# A nanobody against the strands and loops of ribosomal protein S25

The nanobody covered a patch of strands and adjoining loops on 40S ribosomal protein S25 from Lotharella. The strands offered several isoleucines and a tyrosine, while the loops added lysines, a proline and more nonpolar side chains. All structures and binding outcomes described here were computed predictions, not measurements.

Target sequence: MVSKKSTRKITNLNTTFSKKISNLSPMIKNDILKEIKLKKVFTSLSISCLLNIKHSIILHIIEKLMFEKHLILIQYSTKEKFYILINPDII

Starting nanobody: QVQLQESGGGLVQAGGSLRLSCAASGNISSLNFMGWYRQAPGKEREFVAAIVWDDMTVYADSVKGRFTISRDNAKNTVYLQMNSLKPEDTAVYYCASGNLEYWGQGTQVTVSS

Co-folded model of the target and the binder:
């Protein structure tokens, strides 16, 4: 069984950054979705820092989830935007 | 379809309390999100509080510790208990559900100093 950390290493960040985000490894995408499902309420930066995944990749996943109506954006502080998972069927 | 009806607004002095109600026409226990937003004149509508499918609650920083959201699935009703009210809490309060697809008509809350 390949560890989550090993999978991210195998993904080769240079190749990922030179390609469209839509080519993101399914295992990295699943890691992000699992964390979103666990947190339910989160910021893009919190997921990025926790998983050590580039912030732009997290933003792309969030944009897709917003379009598919799995998240709503709330802004309950003047400095931060938070997302709430409203439909847990994301994995 | 869900229809939402707010009630419980009114005029209150600073430091007072109000309880807002939002009655839903559907079964609110099956809704993934129920929330309160507010809009003061000349300002953007802003998030106040929400309750999600597993009864987790979320509050804006400005109301945390003063407001409590709850629901009664038997009555298909969501409540917002507002304590220690301040003049800056003056706004029209809206109930929302779904992916912010369903909104009530709003109820006015006015807090006088």
């Amino acid at each position: 069984m390949v560890s989550k950390k090993s999978t991210r290493k195998i993904t080769n960040l240079n190749t990922t950054f030179s390609k469209k985000i839509s080519n993101l490894s399914p295992m990295i995408k699943n890691d992000i979705l699992k964390e979103i499902k666990l947190k339910k309420v989160f910021t893009s930066l919190s997921i990025s820092c926790l998983l050590n995944i580039k912030h732009s990749i997290i933003l792309h996943i969030i944009e897709k989830l917003m379009f598919e109506k799995h998240l709503i954006l709330i802004q309950y502080s003047t400095k931060e935007k938070f997302y709430i998972l409203i439909n847990p069927d994301i994995i | 379809q869900v229809q939402l009806q707010e009630s419980g607004g009114g005029l209150v002095q600073a430091g007072g309390s109000l309880r807002l109600s939002c009655a839903a026409s559907g079964n609110i226990s099956s809704l993934n999100f129920m929330g309160w937003y507010r809009q003061a004149p000349g300002k953007e509508r802003e998030f106040v509080a929400a309750i999600v499918w597993d009864d987790m609650t979320v509050y804006a920083d400005s109301v945390k510790g003063r407001f409590t959201i709850s629901r009664d699935n038997a009555k298909n009703t969501v409540y917002l208990q507002m304590n220690s009210l301040k003049p800056e809490d003056t706004a029209v309060y809206y109930c929302a559900s779904g992916n912010l697809e369903y909104w009530g008509q709003g109820t006015q809350v006015t807090v006088s100093s």

Numbering is sequential along each chain and follows no antibody scheme. In the starting model, the binder's CDR1 and CDR3 loops met the target's I72 and I86, CDR2 covered the target's K40, V41, I84 and P88, and the framework lay against the target's I74 and Y76. Every mutation was made in the binder, and each variant was compared with its parent, the best design up to that point.

## CDR2 and CDR1 along the target's loops

The first variant, M to F at position 56, gave a gain in predicted affinity. This CDR2 residue rested against the target's K40 and V41 both before and after, so a rigid ring may simply have covered them better than flexible methionine did. The binder's N32 and D54 lost close contact with the target's I86 and K40, respectively, but the variant became the parent.

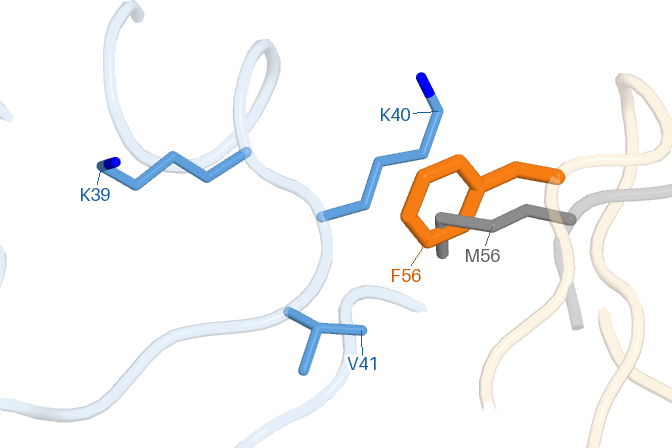
M to F at position 56 beside the target's K39, K40 and V41, with the old side chain gray, the new one orange and target residues blue. Dashes in these pictures mark polar contacts in a single prediction; the text follows the consensus of the predictions, so the two can differ.

N to K at position 32 seemed neutral for predicted binding. In CDR1, asparagine had only grazed the target's I86, N87 and P88, whereas the longer lysine settled against N87 and P88. The closer contact brought no clear benefit, and the parent kept N32.

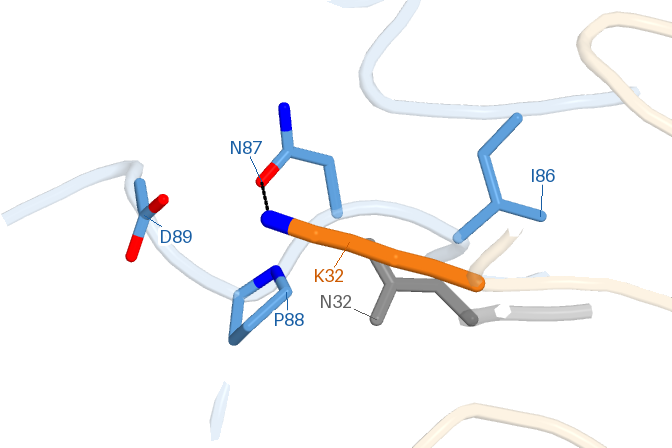
N to K at position 32, with the target's I86, N87, P88 and D89.

With V to W at position 52 and Y to K at position 59, the variant was predicted to bind far less strongly than the parent. V52 had sat against the target's I84, and Y59 had skimmed the target's Y76. The variant could not be placed reliably on the target. Tryptophan may have been too bulky for valine's space, although this pair alone could not show which mutation mattered.

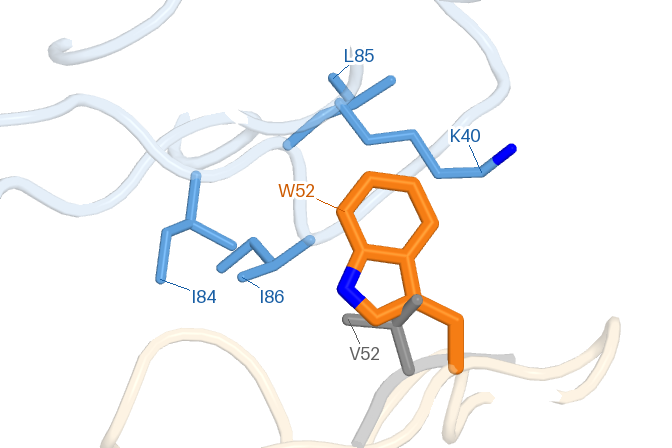
V to W at position 52, with the target's K40, I84, L85 and I86.

By prediction, W to S at position 53 made binding much weaker. The parent's tryptophan spanned the target's K40, L85, I86 and P88, and with serine no dependable binding arrangement emerged. The broad indole ring probably bridged two stretches of the target in a way that a small polar side chain could not.

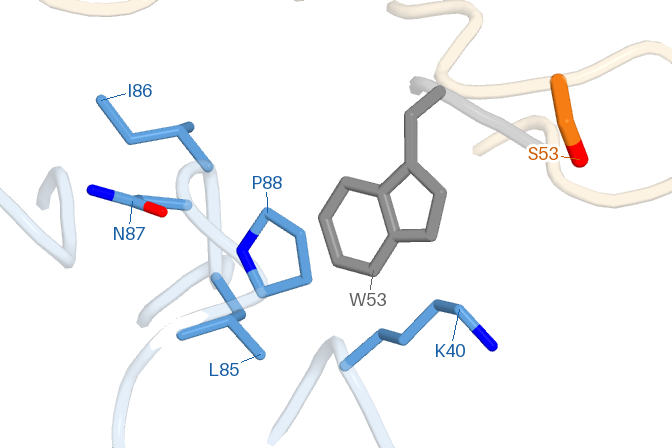
W to S at position 53, with the variant laid onto the parent's pose beside the target's K40, L85, I86, N87 and P88.

Combining D to I at position 54 with Y to H at position 59 led to a loss of predicted affinity. D54 had formed a salt bridge with the target's K40, while isoleucine found no lasting partner. H59 gained a backbone hydrogen bond to the target's Y76, and the binder's W53 gained a hydrogen bond to the backbone of the target's L85. Losing the charge pair plausibly outweighed both, though the mutations were not tested separately.

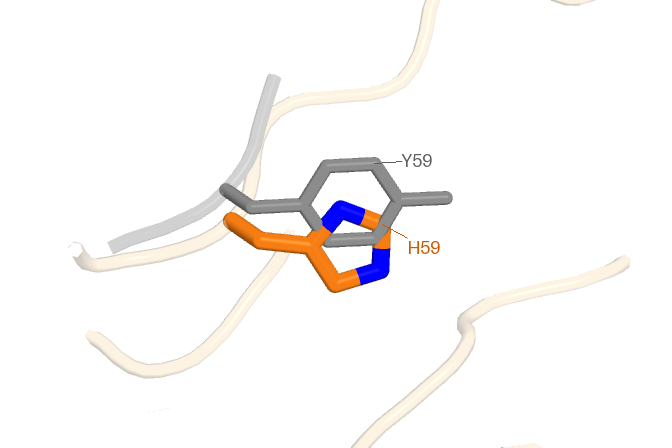
Y to H at position 59, with no target residue near enough to be drawn.

## CDR3 and CDR1 around the target's I72 and I86

N to W at position 99 appeared to hurt modelled binding. Tryptophan kept this CDR3 position's contacts with the target's K69 and I86 and added a hydrogen bond to the backbone of the target's L71. The contacts did not explain the loss.

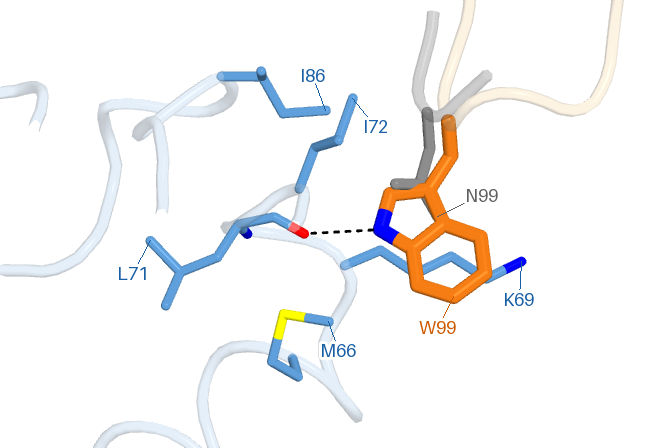
N to W at position 99, with the target's M66, K69, L71, I72 and I86.

The variant carrying N to Y at position 32 and N to I at position 99 was expected to bind less strongly than the parent. Tyrosine turned a glancing approach into contact with the target's I86 and P88, and isoleucine reached the target's I72 as well as K69 and I86. Meanwhile, the binder's W53 lost its contact with I86. The new side chains may have competed with the tryptophan for the same surface.

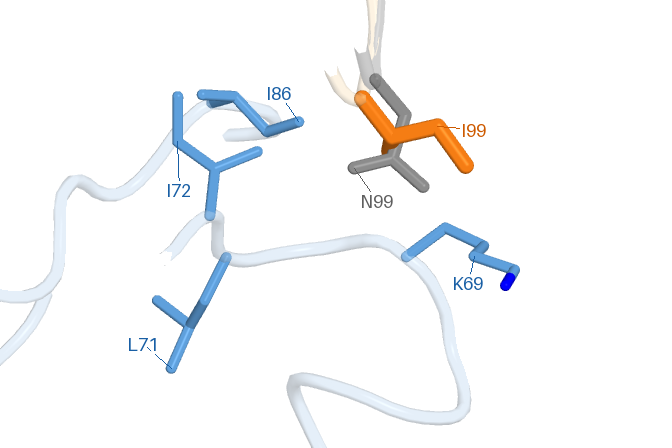
N to I at position 99, with the target's K69, L71, I72 and I86.

In the prediction, L to V at position 100 made binding weaker. Both side chains touched the target's I72, but valine is one carbon shorter and may have covered it less fully.

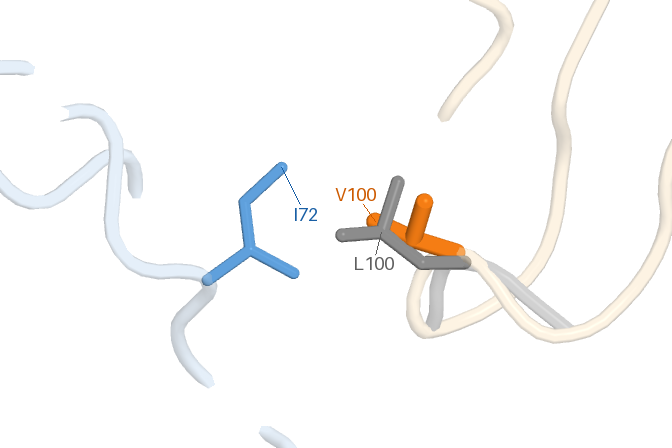
L to V at position 100, beside the target's I72.

L to I at position 100 also brought a loss of predicted affinity. Contact with the target's I72 persisted, while the binder's W53 lost contact with the target's L85. Isoleucine matches leucine in size, which suggested that shape mattered too: like valine, it branches next to the backbone.

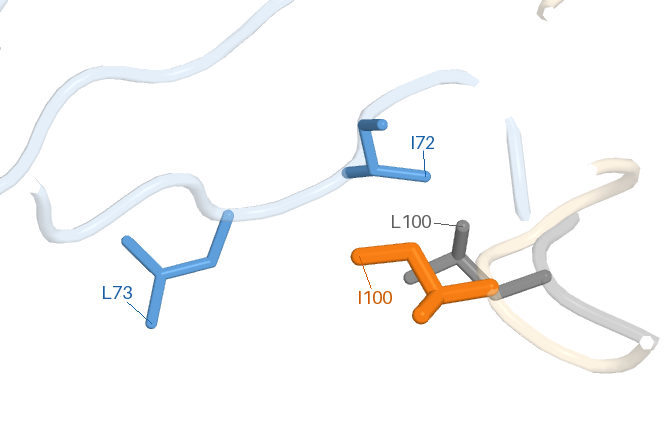
L to I at position 100, with the target's I72 and L73.

Together, F to M at position 33 and G to N at position 98 seemed to hurt predicted binding badly. F33 had touched the target's I72, I84 and I86, and methionine missed I84. Position 98 still only brushed I86. The binder's N99 and L100 lost their contacts with I86 and I72, respectively, although its Y59 gained a backbone hydrogen bond to the target's Y76. Removing the ring, restricting glycine's flexible backbone, or both could have unsettled CDR3.

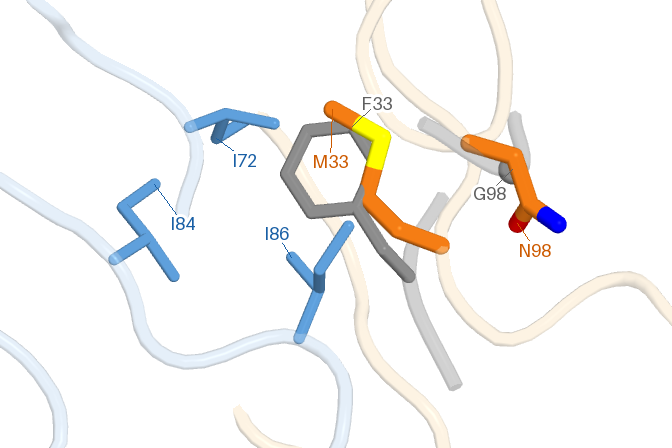
F to M at position 33 and G to N at position 98, with the target's I72, I84 and I86.

With L to F at position 100, the nanobody was computed to bind far less strongly than the parent. Phenylalanine still met the target's I72, so the contacts alone did not account for so large a drop. A wide, flat ring may have fitted poorly where leucine's branched tip had sat.

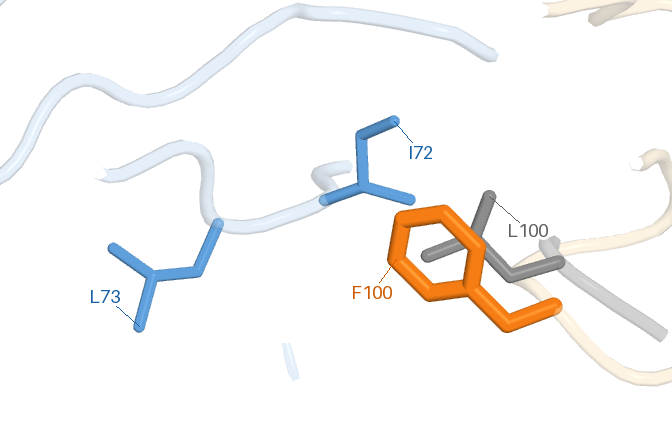
L to F at position 100, with the target's I72 and L73.

As modelled, F to Y at position 33 with V to D at position 58 made binding much weaker. The nanobody adopted a different pose. Position 33 left the target's I72, I84 and I86 for E63, and position 58 traded the target's V41 for a hydrogen-bonded contact with H60 and a salt bridge with K64. Both mutations put polar groups at nonpolar contacts, so either might have disfavored the original site. The parent still carried only the mutation at position 56.

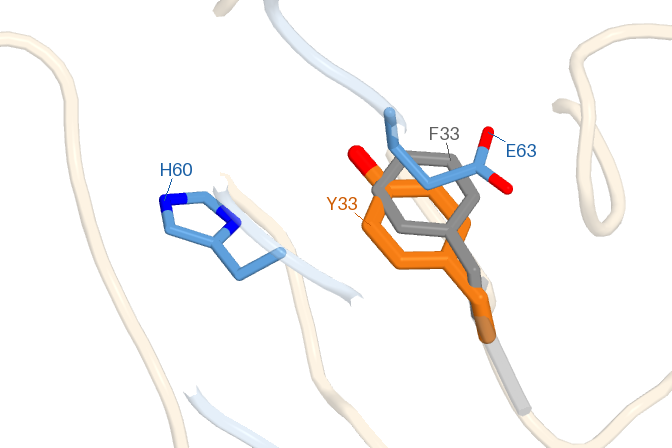
F to Y at position 33, with the parent laid onto the new pose beside the target's H60 and E63.

## CDR2, CDR3 and the framework across the strands

Pairing V to I at position 52 with V to T at position 58 produced a gain in predicted affinity. Isoleucine retained the target's I84 and also reached K40, which the binder's W53 ceased to touch. Threonine, similar to valine in shape but bearing a hydroxyl, stayed against the target's V41. The extra carbon at 52 may have filled space, but neither mutation could be credited alone. Both were carried forward.

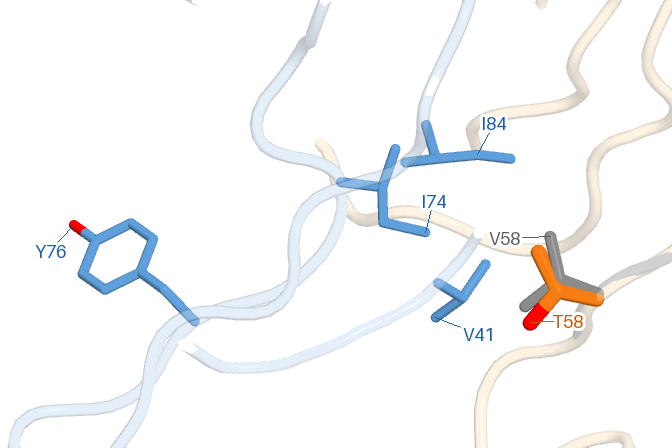
V to T at position 58, with the target's V41, I74, Y76 and I84.

I to L at position 52 appeared to help predicted binding. Leucine touched the same target residues, K40 and I84, and the differences lay elsewhere. The binder's W53 regained K40, its N32 met the target's P88, and its framework D61 formed a backbone-to-backbone hydrogen bond with the target's Y76, while its T58 left the target's V41. Moving the side chain's branch outward may have let the nanobody settle more closely. This variant became the parent.

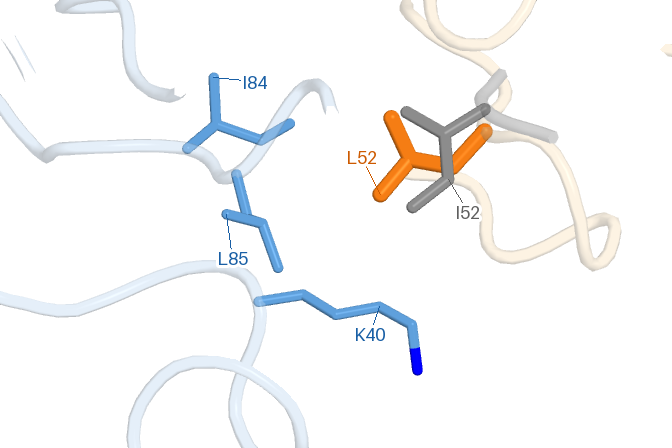
I to L at position 52, with the target's K40, I84 and L85.

The variant with L to M at position 100 was predicted to bind less strongly than this parent. Leucine had rested on the target's I72, whereas methionine only skimmed I72 and I74. The binder's T58 regained the target's V41, and its D61 shifted its packing from the target's Y76 to S77. As with valine, isoleucine and phenylalanine, being nonpolar was apparently not enough without leucine's shape.

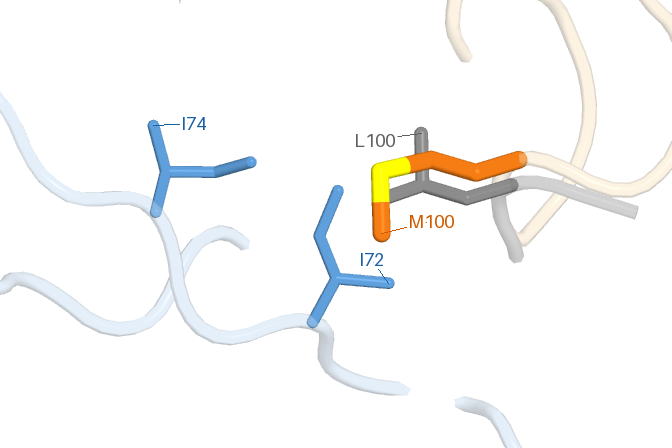
L to M at position 100, with the target's I72 and I74.

According to the prediction, D to Q at position 54 with G to A at position 98 made binding much weaker. The salt bridge to the target's K40 became a hydrogen bond, position 98 lost its faint contact with the target's I86, and the binder's T58 returned to the target's V41. The missing charge, a less accommodating CDR3 backbone, or both could have been responsible.

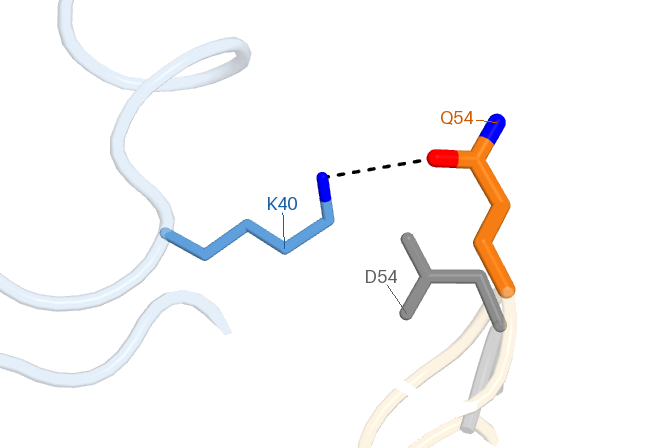
D to Q at position 54, beside the target's K40.

L to I at position 52 with Y to K at position 59 resulted in a loss of predicted affinity. Isoleucine kept the target's K40 and I84, but lysine had no stable partner. The target's Y76 lost its contact with the binder's F47 and its hydrogen bond with T58, which now met the target's Q75 and V41, respectively. The binder's N32 exchanged the target's P88 for a hydrogen bond to the backbone of I86. The loss agreed with the earlier preference for leucine at 52, though lysine may have contributed.

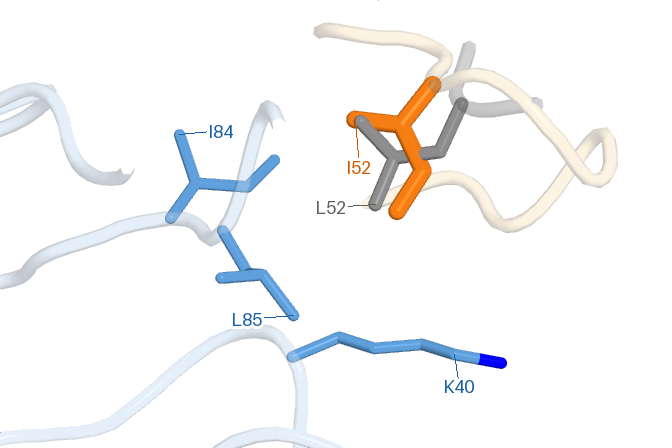
L to I at position 52, with the target's K40, I84 and L85.

## The interface as a whole

The best design combined M to F at position 56, V to T at position 58 and, by way of isoleucine, V to L at position 52. Its predicted binding was far better than that of the starting nanobody, and its interface was modelled with confidence.

Final nanobody: QVQLQESGGGLVQAGGSLRLSCAASGNISSLNFMGWYRQAPGKEREFVAAILWDDFTTYADSVKGRFTISRDNAKNTVYLQMNSLKPEDTAVYYCASGNLEYWGQGTQVTVSS

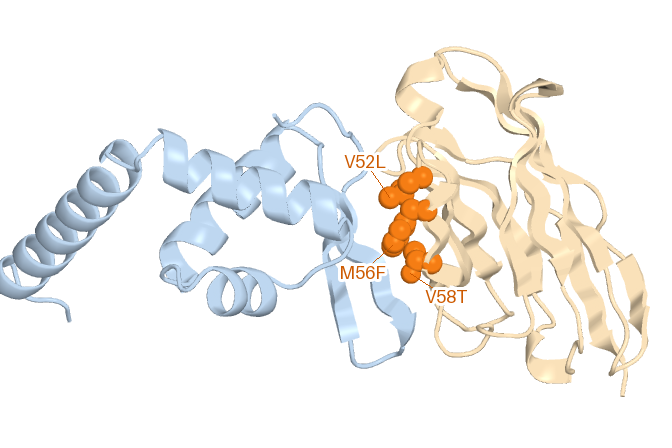
The whole final complex, with the target pale blue, the binder pale orange and side chains that differ from the start shown as orange spheres.

The predictions favored closely fitted nonpolar side chains at the center of the interface. In CDR2, these were leucine at 52 against the target's K40 and I84, tryptophan at 53 across K40 and L85 to P88, and phenylalanine at 56 over K40 and V41. In CDR3, leucine at 100 suited the target's I72 better than any replacement tried, and asparagine at 99 fared better than tryptophan beside the target's K69 and I86.

Other preferences rested on paired mutations and were less certain: phenylalanine at 33 over the target's I72, I84 and I86, aspartate at 54 opposite the target's K40, and glycine at 98. A small, uncharged threonine at 58 joined the framework's F47 and D61 in holding the target's Y76.

The predictions argued against shrinking position 53 or reshaping position 100 and, more tentatively, against great bulk at 52, a negative charge at 58 or replacing tyrosine at 59. Several variants gained hydrogen bonds or contacts and still lost predicted affinity, so each new contact had to be judged by how the whole interface fitted around it.